The starting design is an 82-residue minibinder against a DUF3800 domain-containing protein from the unclassified Parcubacteria group.

Target sequence: MKTIQTKLHYGFLDESGILEKKTNTGNYFIISAVIVGNPNELSRIIKNARQKARGKFKMHSIFKASKENRGFVKIVLEEIAKTNSGIIAGIWDKKKDNFKEGKNKLYARLIAETAENALDIYPRLDLVIHKRYTSPHIREFISKEMSQVVGSGNFLSVSHRSEIECRQLELADAVAWAIFQKYNNKDDSFYRIIKKLIQKENKLSA

Starting binder sequence: QSKEEIEIAARSISRKFRKILSKIKATDDLEEKQRLASQGRSLHASVDLDEDDDDDDEDIKELKKLRRRFVQVDKEVQAELQ

In silico complex, binder last:
């Protein structure tokens, strides 16, 4: 009897930047997913980083790269770089934005396109999305867009969680922020730390 | 796992390997080749296949062939990067 077994991968997705075109919000919106075969490999990353940073930096109880000392962010990124993770990055160019159906539907399409890109490499994916909105209406947009991109022969499961419910989302935050620095502030010093883990870095087309 | 589900999975994974191989062939950029090879290694690691069997259906035979071709191309890319 012939079988094909495909391994389930676990993805943790966050975004960086502001999707609306506003003064001083930068030209790019970043979506990234950190994907791993065993999510337990990620569970100690922040703890290990905090131990290395102890006495050197003031640190928050919930990691947020935009609010933490940049030296501490580099330590977190270095710990991520030691893992067997893959990173899928989606880059939205706000200057090319001619999307007419509203911000929430655009967000849903960008998330789904990023998931589609991940499925090219990880055919069975359990994706945790950082809970950005509490509204069921927005999550319905995301669910609809996801069903349209999953494709035959793939498996995609999606859930929405906060950092308290899923600490691996703190790592997705760090990665998304590092990529944001490259695109919006022309500073790739954080990006370079995790560059070797990046499997795809795609301009999104929505 | 039904026969049809196996065939659909085999064709889907074969398309993914073909896409990666085509992109490697289309570029002269060594950094891009390295990134594409890494994608192929991740896909290879996510798929578990038995050894060749003359009784394999056509879709499984094609997948096994593409996977072997990828392994050879990955070796060539790694040699080029040395």

Binder helix 1 lies across target D120, P123 and the S152–N154 loop, while helix 2 runs past target K195, Q199 and I121–P123. Binder S46 and D48 form backbone hydrogen bonds with target K7 and Q5, and binder I6 and L49 pack against target I4. All structures and effects described here are computed predictions of the interface, and none has been measured.

Trial 1 introduces Q39S in helix 2, and predicted binding is sharply reduced. Q39 rests against target I121, Q199 and K200 and hydrogen-bonds with the Q199 backbone. The variant has no reliable pose, probably because serine is too short to fill this space or reach that backbone. The starting design remains the current lead.

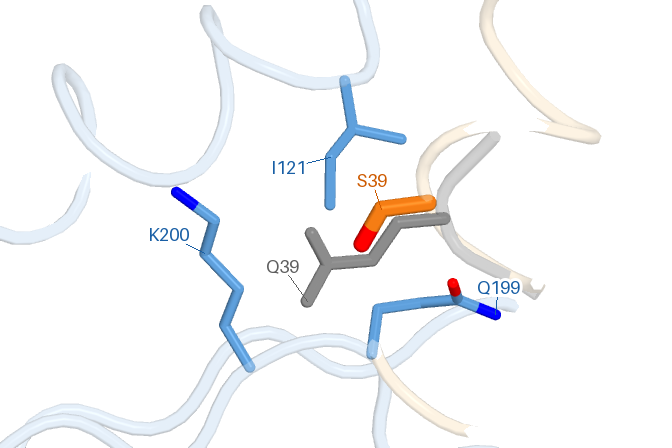
Q39S, overlaid on the earlier pose near target I121, Q199 and K200, with the old side chain gray, the new one orange and target residues blue. Throughout, dashed lines are the polar contacts of just the one model drawn; the text counts only contacts that most of the models share.

In trial 2, K19R in helix 1 is predicted to be neutral. Arginine preserves the salt bridge to target D120, and the close approach to the like-charged target K200 disappears. Either long cation appears to serve, and the current lead keeps lysine.

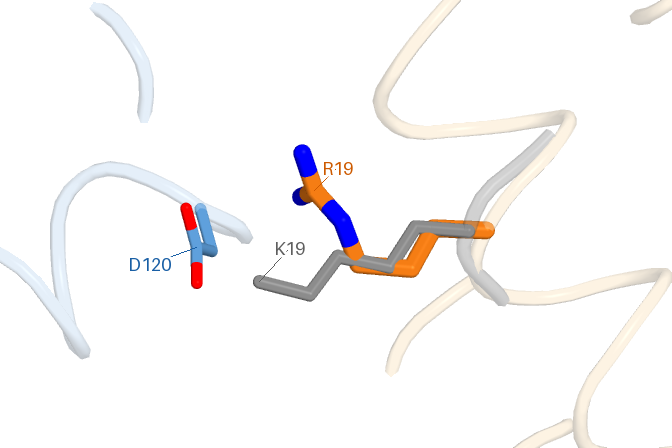
K19R beside target D120.

Trial 3 tests E31M in helix 2, which ranks far worse. E31 forms a salt bridge with target K195, and without it the binder cannot be placed with confidence. Methionine has a similar reach but no charge, suggesting that the ion pair helps anchor this end of the helix.

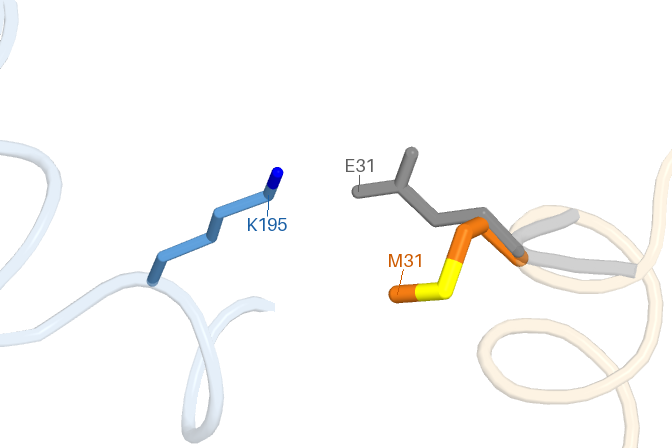
E31M, overlaid on the earlier pose near target K195.

With R35I in trial 4, predicted affinity decreases steeply. R35, in helix 2, lies against target Q199, whereas the isoleucine variant yields no dependable complex. A short, branched hydrocarbon may be a poor partner for this polar surface.

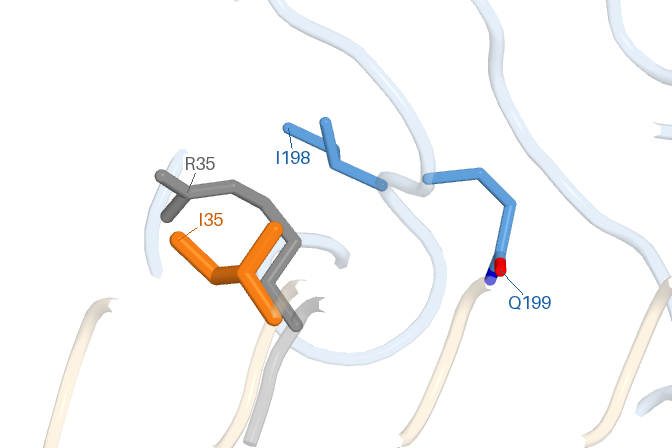
R35I near target I198 and Q199.

Trial 5 combines V47A and L49F in the binder's strand and ranks much worse. V47 only grazes target I4, Q5 and T6, while L49 packs against I4. The variant's pose is uncertain. Losing valine's strand preference or adding a bulky ring could disturb the backbone pairing, but the effects cannot be separated.

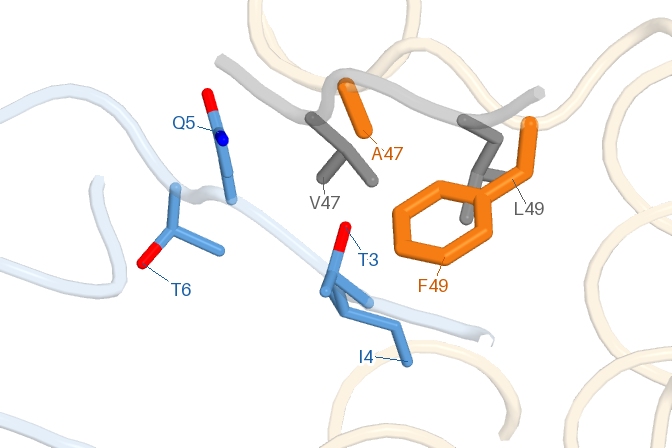
V47A and L49F, overlaid on the earlier pose along target T3 to T6.

In trial 6, I6H in helix 1 leaves predicted binding unchanged. Histidine retains the packing on target I4, extends it to T3 and hydrogen-bonds to the I4 backbone, while binder Q1 loses its own bond to that backbone. Binder I60 and L63 also reach target I4, and binder S42 bonds to target Q199. These additions bring no net benefit, so the mutation is not kept.

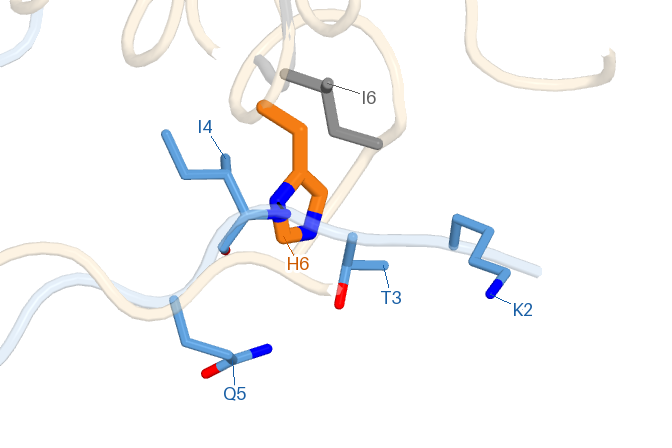
I6H beside target K2 to Q5.

The trial 7 mutation, K16Y in helix 1, is predicted to be strongly deleterious. K16 lies across target D120 and P123 and hydrogen-bonds to N154. No credible pose emerges with tyrosine, whose rigid, neutral ring probably cannot follow the path of a flexible lysine beside the acidic D120.

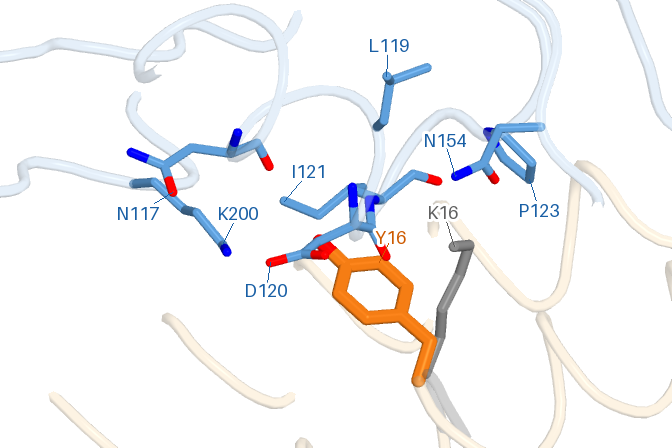
K16Y, overlaid on the earlier pose near target D120, P123 and N154.

Trial 8 makes S12Q, also in helix 1, and predicted affinity is much lower. S12 hydrogen-bonds to the backbone of target S152 and sits against G153. The variant lacks a well-defined pose, which suggests that the helix passes too close to this loop to accommodate glutamine.

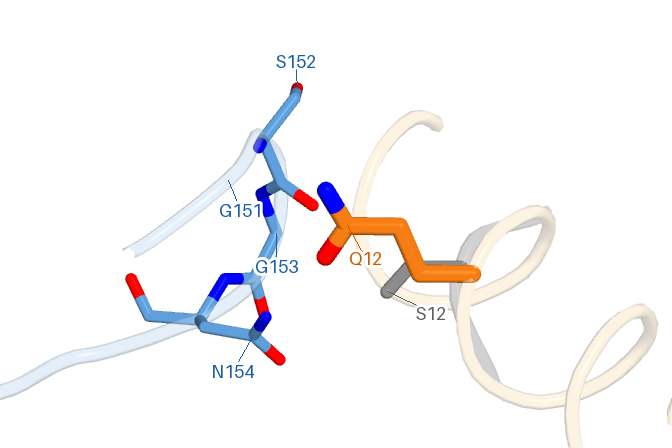
S12Q, overlaid on the earlier pose near target G151 to N154.

Trial 9 pairs Q1S at the N-terminus with I13Y in helix 1 and ranks worse. In the current lead, Q1 bonds to the backbone of target I4, and I13 lightly brushes I4 and T6. The variant sits differently, with S1 contacting target K64 and H130, and Y13 packing on target I164 and E165 and hydrogen-bonding to the latter. Tyrosine may not fit the original site, although neither mutation is isolated.

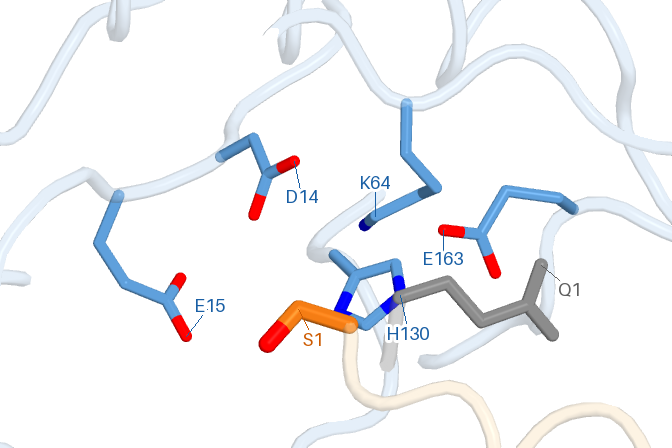
Q1S near target K64, H130 and E163, with the old binder overlaid on the new pose.

For S46L at the end of helix 2, trial 10 shows a large decrease in predicted affinity. The S46 backbone pairs with that of target K7, and the variant has no trustworthy pose. Leucine could in principle make the same bond, so its bulk near target P123 is a plausible cause.

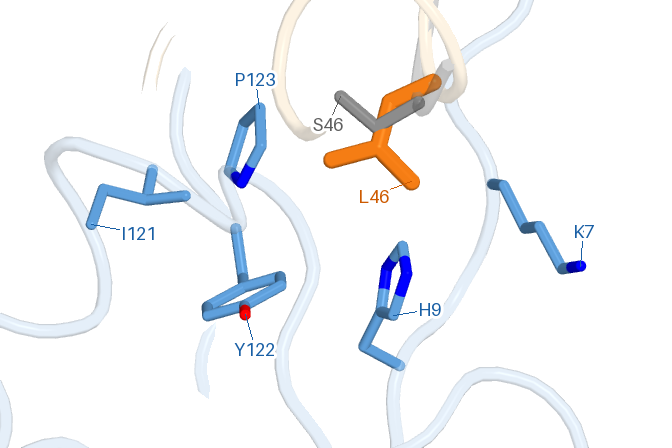
S46L, overlaid on the earlier pose near target K7, H9, Y122 and P123.

Trial 11 combines R35Q and S38Q in helix 2, and predicted binding is improved. Q35 keeps arginine's packing on target Q199 and adds a hydrogen bond to the I198 backbone. Q38 trades serine's bond to Q199 for one to the target K196 backbone and packs on Q199, which now bonds to binder S42. Long, neutral amides seem well suited to this exposed backbone amid lysines, though the credit belongs to the pair. The variant becomes the current lead.

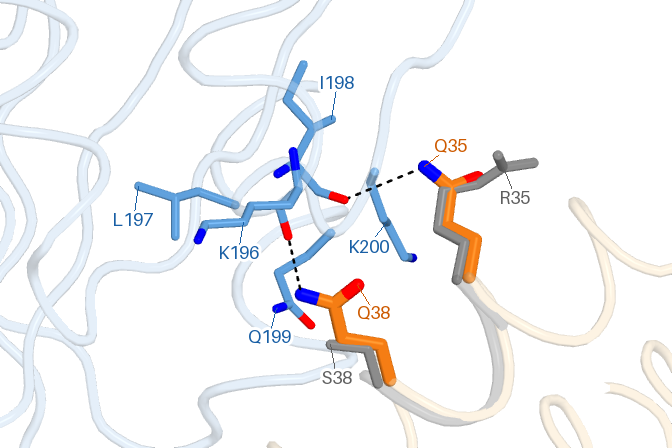
R35Q and S38Q beside target K196 to K200.

In trial 12, S42A, D48E and K64I together rank better. In helix 2, A42 gives up serine's bond to target Q199 and touches Y122 only lightly. In the strand, E48 keeps the backbone pairing with target Q5 but loses the packing on it. Position 64, in helix 3, has no consistent target contact before or after. Binder Q38 takes over the bond to the target I198 backbone from Q35, and binder I60 reaches target K2. These contacts do not readily explain the gain, and all three mutations are carried forward.

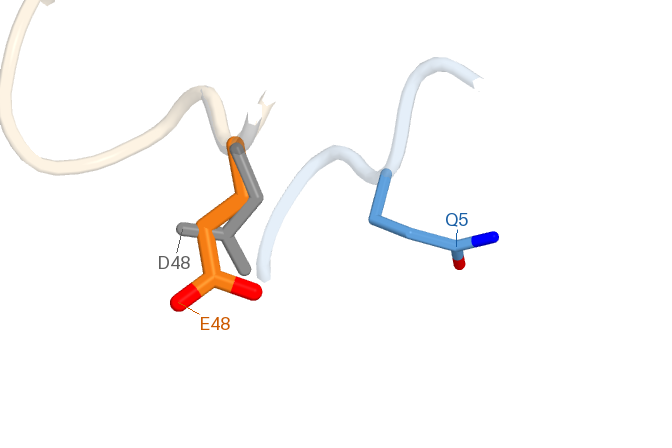
D48E beside target Q5.

Trial 13 adds A9I in helix 1, and predicted affinity increases. Alanine scarcely reaches target I4, whereas isoleucine packs against it, probably filling out the hydrophobic cluster with binder I6 and L49. Binder I13 replaces K16 against target P123, and binder I60 leaves target K2. This variant is now the current lead.

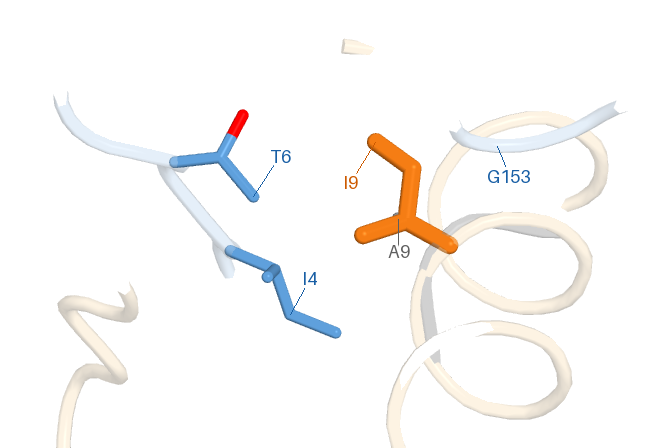
A9I near target I4, T6 and G153.

With K16R in helix 1 and L43I in helix 2, trial 14 ranks worse. R16 keeps lysine's contacts with target L119, D120 and N154, adding a bond to the D120 backbone and packing on P123. I43 still touches target I121 but loses P123, and binder S12 loses its bond to the target S152 backbone. These losses may outweigh arginine's gains, and neither mutation is retained.

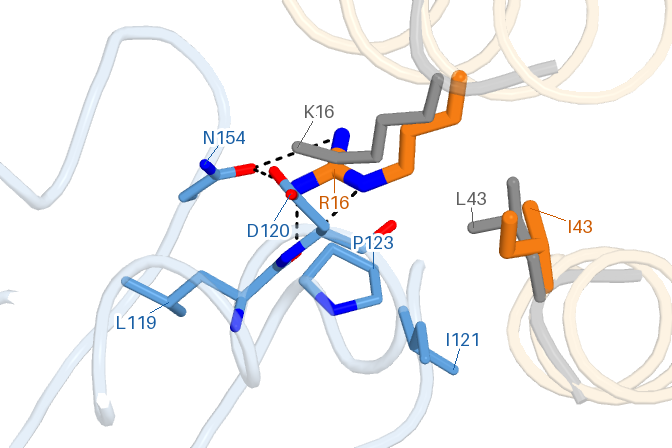
K16R and L43I near target L119, D120, I121, P123 and N154.

Trial 15 introduces K19I, E48R and D52I, and predicted binding is reduced. I19 loses the salt bridge to target D120, and binder L43 comes away from target I121. R48 maintains the backbone pairing with target Q5, while I52, in a loop previously clear of the target, packs on its K2 and T3. The missing salt bridge is a likely contributor, since arginine preserved both the bridge and the ranking in trial 2.

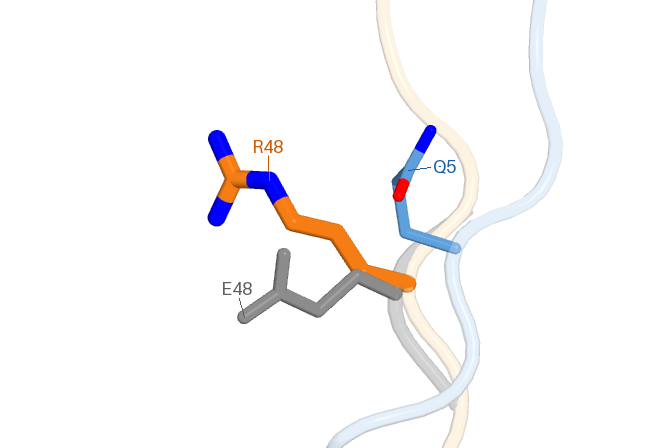
E48R beside target Q5.

In trial 16, Q1M ranks about the same. Methionine loses the hydrogen bond to the target I4 backbone and makes only glancing contact, so that terminal bond appears dispensable. The current lead stands.

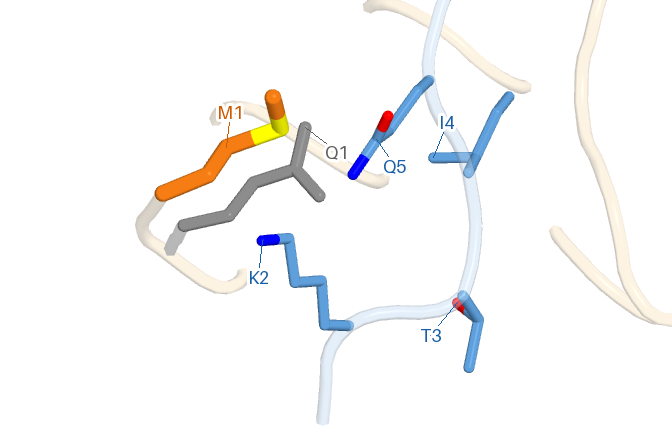
Q1M near target K2 to Q5.

E51D, in trial 17, is predicted to be neutral and is not adopted. Neither acid makes lasting contact with the target from this loop position, consistent with the lack of effect.

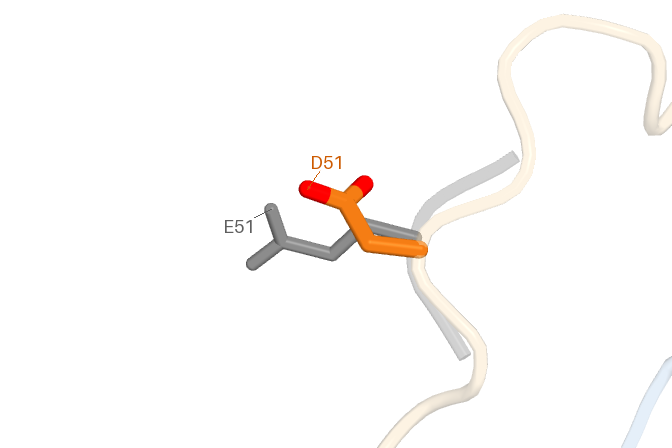
E51D, with no target residue close enough to be drawn.

Trial 18 combines Q35E, Q38V and L49T, and predicted affinity is lower. Position 35 touches target Q199 only faintly with either side chain. V38 loses the bond to the target K196 backbone and most of the packing on Q199, and T49 retreats from target I4. New packing of binder D50 on target K2 does not appear to compensate, though no single mutation can be blamed.

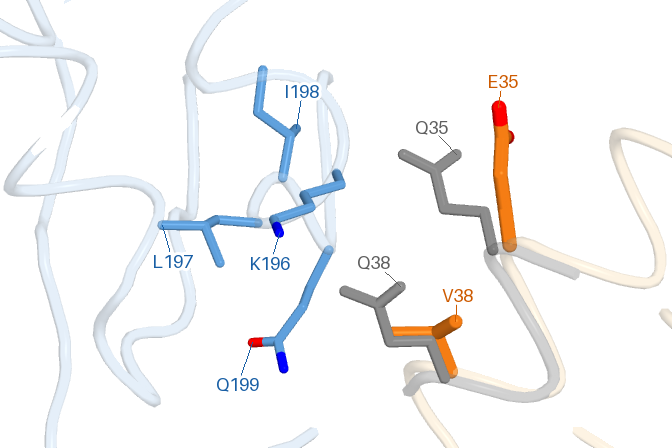
Q38V and Q35E beside target K196 to Q199.

The best design overall is the trial 13 variant, carrying A9I, R35Q, S38Q, S42A, D48E and K64I. It ranks far better than the start and has a confidently predicted interface.

Final binder sequence: QSKEEIEIIARSISRKFRKILSKIKATDDLEEKQQLAQQGRALHASVELDEDDDDDDEDIKELIKLRRRFVQVDKEVQAELQ

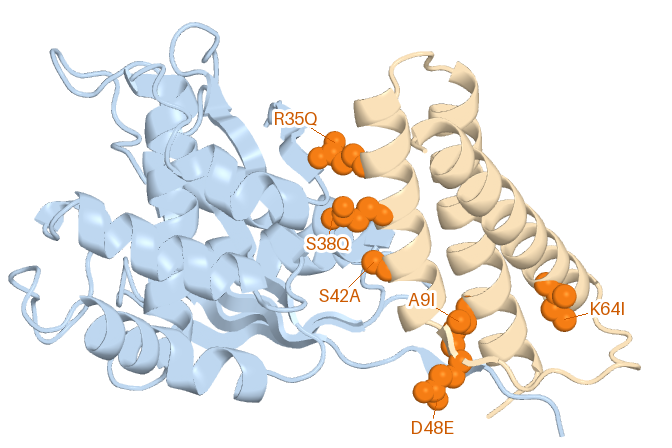
The final complex, with the target pale blue, the binder pale orange and side chains that differ from the start shown as orange spheres.

Against this target, the predictions favor hydrophobic packing around its I4, supplied by binder I9 and L49 together with position 6, which also tolerates histidine. They favor small residues at binder positions 12 and 46, where the binder meets the target backbone at S152 and K7, and continued backbone pairing between position 48 and target Q5. The preferred charges are an acid at binder 31 for target K195, and lysine or arginine at binder 19 for target D120. Binder K16 and L43 are best retained against target L119–P123. Along target K196–K200, long polar side chains are favored, with glutamine at binder 39 and the glutamine pair at 35 and 38.

The predictions argue against bulk at binder positions 12 and 46, an aromatic ring at 16, isoleucine at 35, a short side chain at 39 and removal of the salt bridges at 19 and 31. The tested changes at binder positions 1 and 51 offer no gain, and additional contacts do not by themselves ensure higher predicted affinity.